# Interface edits in an antibody Fv against an Intrasporangiaceae SEC-C motif-containing protein

Target, the SEC-C motif-containing protein: MTAEQGCRCGADAPFAAHCEPLLDGEPAATAEALMRSRYTAYALLQQGDSRAAAHLWRTWHPRTRPATVEPSPGLRWTGLTVRGSSGGDDDATGQVRFVAAWEIGEGATRQHGELAETADFVRRGGRWVYLEGRAD

Starting Fv, numbered sequentially along each chain: VH: EVQLVESGGGLVQPGGSLRLSCAASGFEKVIPWIHWVRQAPGKGLEWVAEFQLLLGLKYYADSVKGRFTISADTSKNTAYLQMNSLRAEDTAVYYCARGPDPPSFSPSDRRMHYWGQGTLVTVSS VL: DIQMTQSPSSLSASVGDRVTITCRASQSISSYLAWYQQKPGKAPKLLIYSQGKHASGVPSRFSGSRSGTDFTLTISSLQPEDFATYYCQQVYRRTITFGQGTKVEIK

Folding the sequences together gives this model.
Amino acid sequence: MTAEQGCRCGADAPFAAHCEPLLDGEPAATAEALMRSRYTAYALLQQGDSRAAAHLWRTWHPRTRPATVEPSPGLRWTGLTVRGSSGGDDDATGQVRFVAAWEIGEGATRQHGELAETADFVRRGGRWVYLEGRAD
Amino acid sequence: EVQLVESGGGLVQPGGSLRLSCAASGFEKVIPWIHWVRQAPGKGLEWVAEFQLLLGLKYYADSVKGRFTISADTSKNTAYLQMNSLRAEDTAVYYCARGPDPPSFSPSDRRMHYWGQGTLVTVSS
Amino acid sequence: DIQMTQSPSSLSASVGDRVTITCRASQSISSYLAWYQQKPGKAPKLLIYSQGKHASGVPSRFSGSRSGTDFTLTISSLQPEDFATYYCQQVYRRTITFGQGTKVEIK
Repeated sequence: MTAEQGCRCGADAPFAAHCEPLLDGEPAATAEALMRSRYTAYALLQQGDSRAAAHLWRTWHPRTRPATVEPSPGLRWTGLTVRGSSGGDDDATGQVRFVAAWEIGEGATRQHGELAETADFVRRGGRWVYLEGRAD
Repeated sequence: EVQLVESGGGLVQPGGSLRLSCAASGFEKVIPWIHWVRQAPGKGLEWVAEFQLLLGLKYYADSVKGRFTISADTSKNTAYLQMNSLRAEDTAVYYCARGPDPPSFSPSDRRMHYWGQGTLVTVSS
Repeated sequence: DIQMTQSPSSLSASVGDRVTITCRASQSISSYLAWYQQKPGKAPKLLIYSQGKHASGVPSRFSGSRSGTDFTLTISSLQPEDFATYYCQQVYRRTITFGQGTKVEIK
């Protein structure tokens, strides 16, 4: 049930083998791997996972880092599609284009939508961090 | 048809508290990038705080950190600014404003397309 | 934080004049600057963003331009309804900063 389920980020690997090590502090090998782990952290944040906010904060560039990262009541992240990426082992910068699907609310007030982003990543002290993004 | 309406302003003594509300209507989606901006009498605009409801992201100006808290209630399509430990220099008209849709996790362009009419906060003995 | 230095702080001009307002950023903000118009007793209104794009309903006489960290709002032929205070706003990075404003008065 646990290790055999796929990762929320849409990767074809179990959570325990894909995003969980990154949430536990392992450095991401690529900008895309970091982005996928950040999406998974956003999803788990909504479910009360104790690692999620810290992972998001640690992997955010200090220049753009928010004051707090909090769950939004009634929000659920419902899927991730990566449309393109750059930022590998030898690169100092990376970019990931993606669509993250969401729902908020219940019953008659339920809404759903997508966040389409071109996200920029940079390497700091050997680790990938999220710098900033723009609507795609 | 799209509107932002602030309320909750008034006269308060130094050290007091007020809660401002920003009610949004006419928007297709409830997920706003909401700002509070204030303007002291005869002075310019000063950004106070912003909240990206979708992501739970909050930012504050240094002048209000620790005293003001921004929040929202999606069921009421309303944002709030809780102002504590008020000082005379907090006297201003407070506007709420909304950025573009859709939001980004960390957008670089946080322009303010829609503005409310403002609500006056006076902090005086 | 990024400081925005706006000049002049005020000016007087006649209807039909060309008016130029400058805003300088203390460091690079790319194209992430917006211009607002505010009339007495009213909320600000977005005019220009992203290197000169017009907000909805903004007359063509308003234009924005950039040279490095210097941003310029130009009113090509001042009209009576353009009597207002104008603010620049940087929207780059974590914090948001407004210029101190430029009051445009009709002679």

All structures and binding effects were computed rather than measured, and may be mistaken.

## The aromatic surface around target W77

Round 1 introduced VH V30→L/L55→T/S104→T, which was predicted to enhance engagement. In CDR-H1, VH L30 kept a backbone hydrogen bond to target Q111 and reached W102. In CDR-H2, VH T55 only grazed target Y42 and W77, where leucine had rested. In CDR-H3, VH T104 settled against target E117, R134 and A135, and its neighbors gained contacts. Better seating of this loop may have contributed, although no edit was isolated. The variant became the baseline.

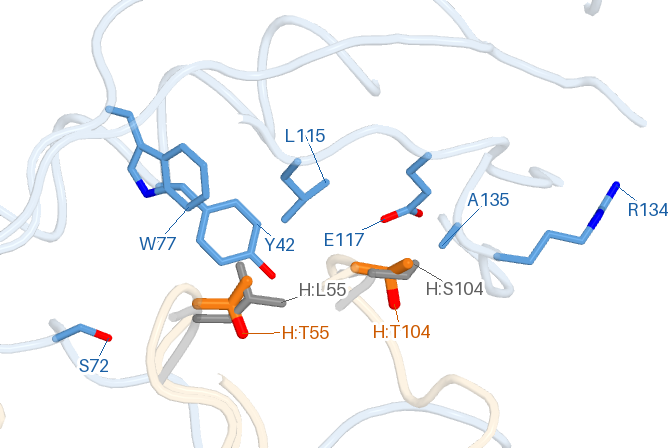
VH L55→T and S104→T near target Y42, W77, E117 and R134, with old side chains gray, new ones orange and target residues blue. These views use one predicted model apiece and draw its polar contacts as dashes; only those that persist from model to model count as bonds in the text.

In round 2, VH T55→W/K58→L greatly hurt predicted binding and was discarded. VH W55 lay against target Y42, W77 and L115, while VH L58 kept its backbone hydrogen bonds but lost lysine's salt bridge to target E70. Some CDR-H3 contacts also disappeared. The missing charge, the added bulk or both could have been responsible.

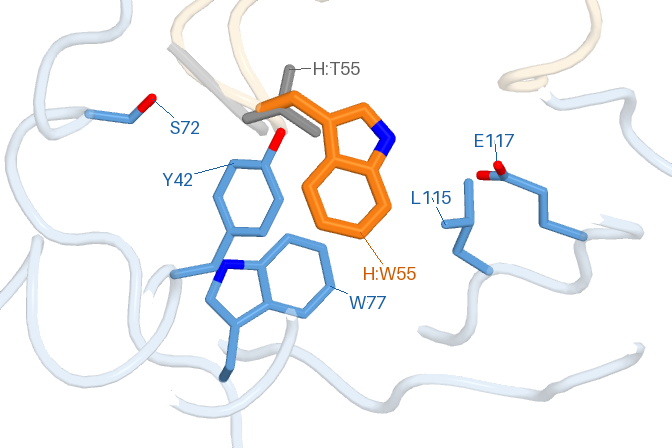
VH T55→W beside target Y42, W77 and L115.

Versus the baseline, the round 3 variant, VH F105→M, was modelled as a far weaker binder and was dropped. This CDR-H3 phenylalanine had nestled among target Y42, W77, F98, L115 and E117, with a backbone hydrogen bond to E117. Methionine retained only the L115 contact, suggesting that a flexible chain was a poor substitute for a rigid ring in this aromatic pocket.

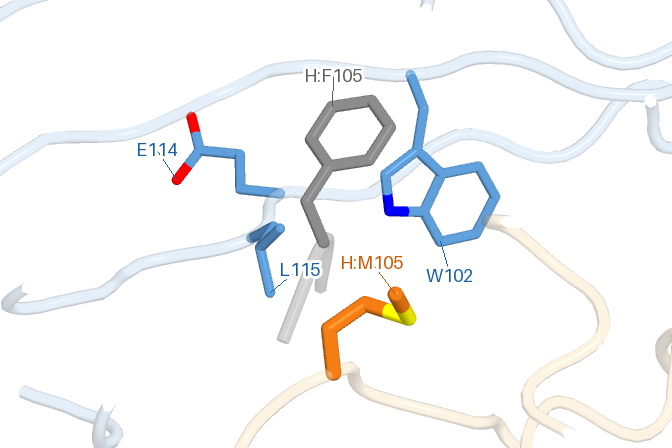
VH F105→M near target W102, E114 and L115, with the old binder laid onto the new pose.

## Target R63 and the strand around Y130

Round 4 evaluated VL R93→S, and the result was a tighter predicted binder. The CDR-L3 arginine had formed a salt bridge with target E132 but sat close to the positively charged target R63. Serine merely brushed R63, and VH Y59 gained contact with target T64 and R65. Relief of repulsion apparently outweighed the lost salt bridge. The edit joined the baseline.

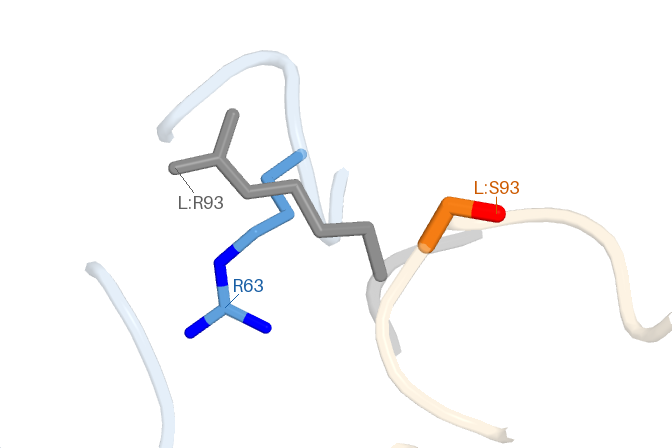
VL R93→S beside target R63, with the old binder laid onto the new pose.

With VH S106→D and VL Y92→F in round 5, engagement was expected to be severely impaired, and neither edit was kept. VH S106 had touched target Y130 and E132 and hydrogen-bonded to the G133 backbone, while VL Y92 in CDR-L3 had engaged target R63. The variant could not be placed reliably, so its contacts offered no explanation. Repulsion between aspartate and target E132 was one possibility.

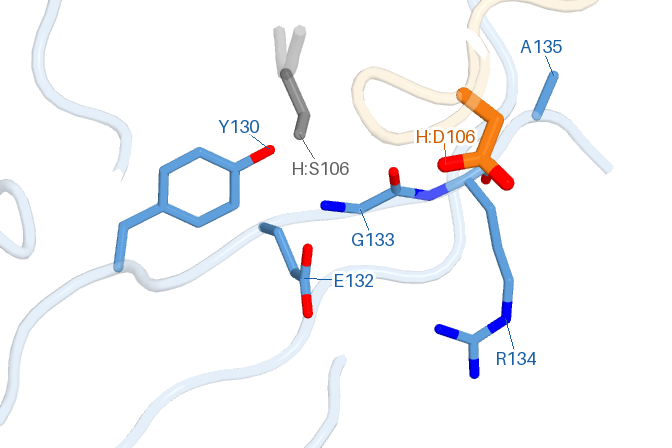
VH S106→D near target Y130, E132 and G133, with the variant laid onto the earlier design's pose.

In round 6, VH I31→L/P102→K/S106→T was roughly neutral for predicted binding. VH L31 in CDR-H1 reached target W102. In CDR-H3, VH K102 hydrogen-bonded to the target D136 backbone, and VH T106, which preserved serine's hydroxyl, added bonds to target Y130. These gains may have been offset by the loss of backbone pairing between VH K58 and target T68, and of contact between VH T104 and target E117. The baseline stood.

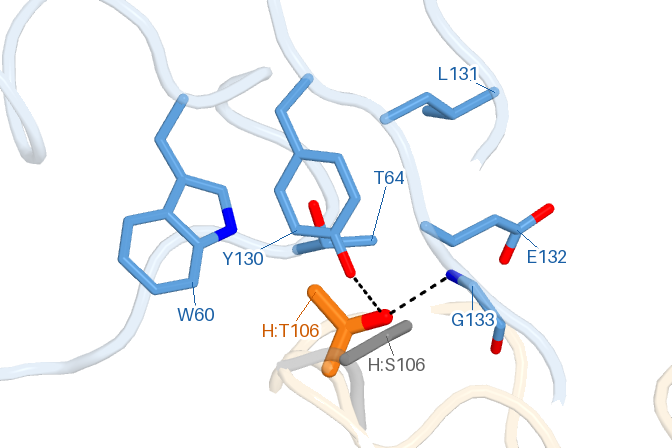
VH S106→T beside target Y130, E132 and G133.

## The CDR-H2 face and neighboring loops

The round 7 variant, VH K29→I/L57→V, was predicted to be stronger than the baseline and replaced it. In CDR-H1, VH K29 had only skimmed target Q111, and isoleucine made no lasting contact. VH V57 occupied the same hydrophobic patch as leucine, formed by target W60, P66 and V69. Elsewhere, VH P103 met target L115 and VH S106 bonded to target Y130, while VH L54 lost a bond to target S72. Contacts at the edited sites did not explain the gain.

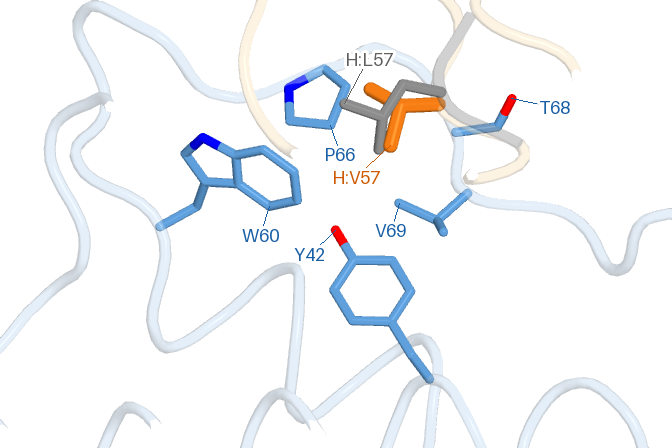
VH L57→V against target W60, P66 and V69.

Round 8 tested VH L54→H/G56→Y/F105→M, giving a far looser predicted binder that was set aside. The more polar VH H54 lost leucine's contacts with target L75 and W102. VH Y56 lay along target residues 70–73 without glycine's backbone hydrogen bond to E70, and adjacent CDR-H2 contacts fell away. VH M105 retained most pocket contacts this time, but its cost in round 3 meant that the decline could not be assigned to CDR-H2 alone.

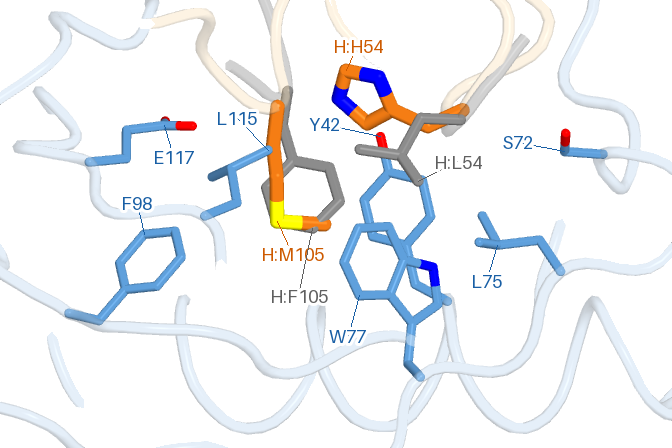
VH F105→M and L54→H among target Y42, L75, W77, F98 and L115.

When the binder took on VH T55→L/S106→T/S108→T in round 9, its modelled engagement fell sharply, and the baseline was retained. VH L55 touched target W77, as threonine had. In CDR-H3, VH T106 and T108 both formed backbone hydrogen bonds with target G133. The richer contacts did not account for the loss. Since VH T106 had been tolerated in round 6, suspicion fell tentatively on the other edits or the combination.

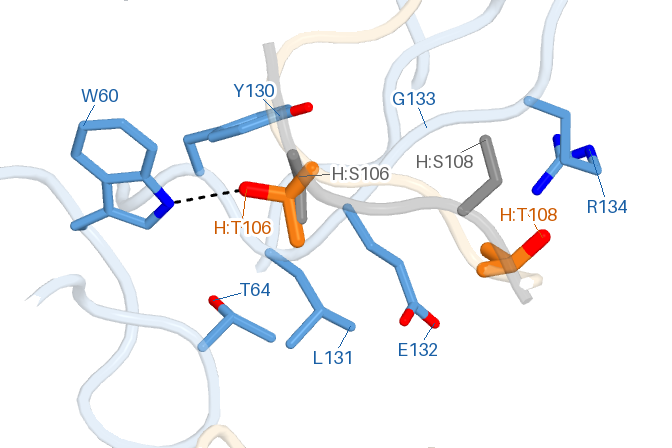
VH S106→T and S108→T near target Y130, E132, G133 and R134.

In round 10, VH I31→W/G56→H/P103→N badly hurt computed binding and was rejected. VH W31 and N103 preserved contacts with target W102 and L115, respectively. VH H56, like tyrosine earlier, lay along target residues 70–73 and lost the backbone bond to E70. Its neighbors lost their hold on target T68, V69 and W77, suggesting that a side chain here displaced CDR-H2.

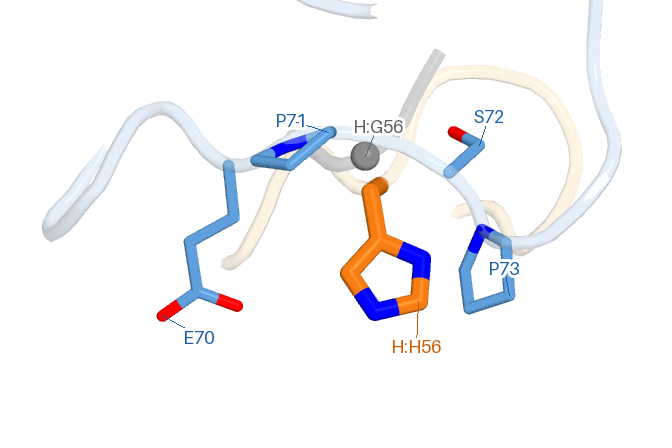
VH G56→H alongside target E70, P71, S72 and P73.

Compared with the baseline, VH V57→I in round 11 was predicted to bind about equally well and was not adopted. Isoleucine kept valine's contacts with target W60, P66 and V69 and extended to Y42, while CDR-H3 both gained and lost contacts. The patch appeared to accept either β-branched hydrophobic residue.

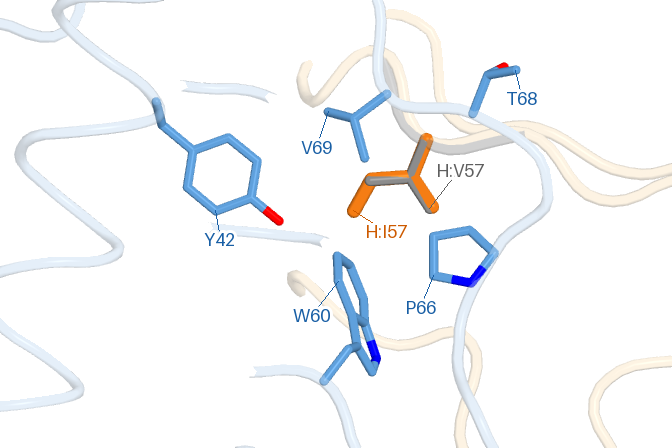
VH V57→I against target Y42, W60, P66 and V69.

## The rim and the central strands

Round 12 evaluated VH P100→A/H113→D with VL R94→Y, yielding a looser predicted binder that was not kept. Neither CDR-H3 position made persistent target contact before or after. In CDR-L3, VL Y94 preserved the backbone bond to target R63 and the contact with T64, and also leaned on R63. The contacts gave no clear cause, although VH P103 left target L115, possibly reflecting an altered CDR-H3 shape.

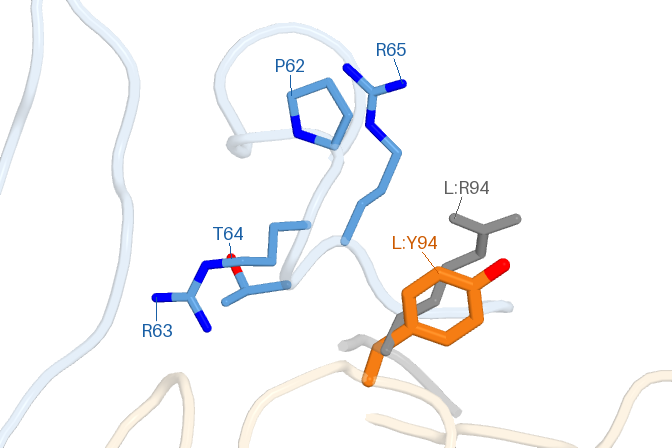
VL R94→Y beside target P62, R63, T64 and R65.

With VH G56→P in round 13, engagement was expected to be greatly impaired, and glycine was retained. Proline touched target P71 and S72 but, lacking an amide hydrogen, could not donate a backbone hydrogen bond. The bond to target E70 vanished, as did that between VH K58 and target T68. This single edit supported the inference from rounds 8 and 10 that glycine let CDR-H2 pair with the target strand.

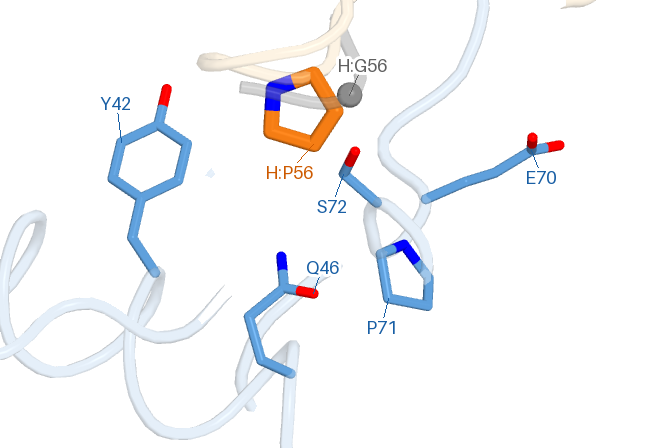
VH G56→P near target E70, P71 and S72.

In round 14, VH L30→M/P103→Y with VL Y92→W hurt predicted binding, leaving the baseline unchanged. VH M30 stayed on target I104 but lost W102. VH Y103 added hydrogen bonds to target W102 and the E114 backbone, and VL W92 engaged target R63 as tyrosine had. Losing the leucine contact or proline's rigidity may have outweighed the new bonds.

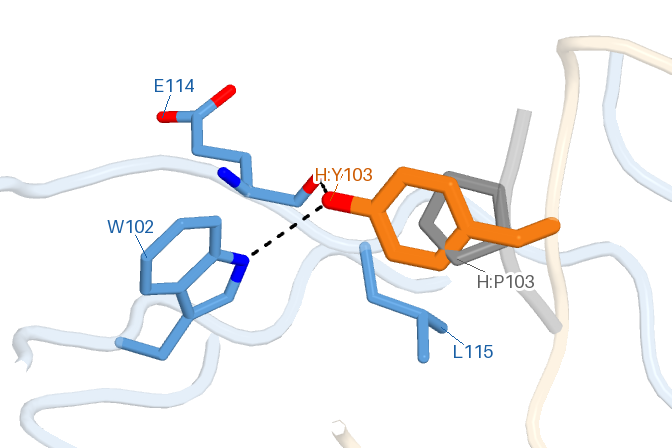
VH P103→Y beside target W102, E114 and L115.

Versus the baseline, the round 15 variant, VH L54→A/T55→V with VL Y32→R, was modelled as much weaker and was discarded. VH A54 scarcely reached the hydrophobic patch of target L75, W77 and W102 that leucine had covered, and VH V55 touched target Y42 instead of W77. In CDR-L1, VL R32 replaced a hydrogen bond to target E132 with a salt bridge but approached target R63. Lost hydrophobic contact and renewed repulsion were both plausible causes.

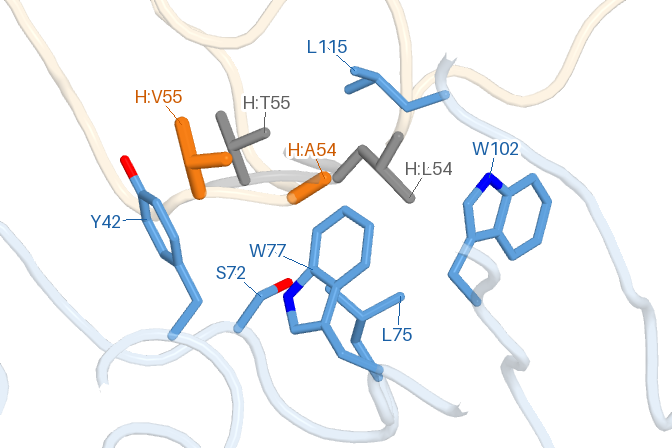
VH T55→V and L54→A among target Y42, L75, W77 and W102.

## The whole interface

The best design came from round 7 and carried VH K29→I/V30→L/L55→T/L57→V/S104→T and VL R93→S. It was predicted to bind far better than the starting Fv, with a confidently modelled interface.

Final Fv: VH: EVQLVESGGGLVQPGGSLRLSCAASGFEILIPWIHWVRQAPGKGLEWVAEFQLLTGVKYYADSVKGRFTISADTSKNTAYLQMNSLRAEDTAVYYCARGPDPPTFSPSDRRMHYWGQGTLVTVSS VL: DIQMTQSPSSLSASVGDRVTITCRASQSISSYLAWYQQKPGKAPKLLIYSQGKHASGVPSRFSGSRSGTDFTLTISSLQPEDFATYYCQQVYSRTITFGQGTKVEIK

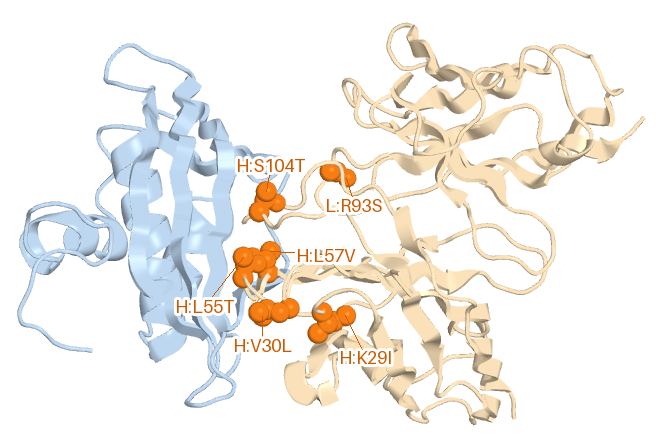
The final complex, with the target pale blue, the binder pale orange and side chains that differ from the start as orange spheres.

The predictions favored hydrophobic anchors beside a backbone-paired CDR-H2. Single edits supported an aromatic ring at VH 105, in the pocket of target Y42, W77, F98 and L115; glycine at VH 56, against target E70; and a small neutral residue at VL 93, near target R63. Valine and isoleucine served about equally at VH 57.

Combined edits pointed less firmly to leucines at VH 30 and 54 around target W102, threonines at VH 55 and 104, lysine at VH 58 opposite target E70, and a small hydroxyl-bearing residue at VH 106. The predictions argued against replacing VH G56 or F105 and, more tentatively, against shortening VH L54, enlarging VH T55, or placing positive charge near target R63 or negative charge near target E132. Extra contacts alone did not ensure better predicted binding.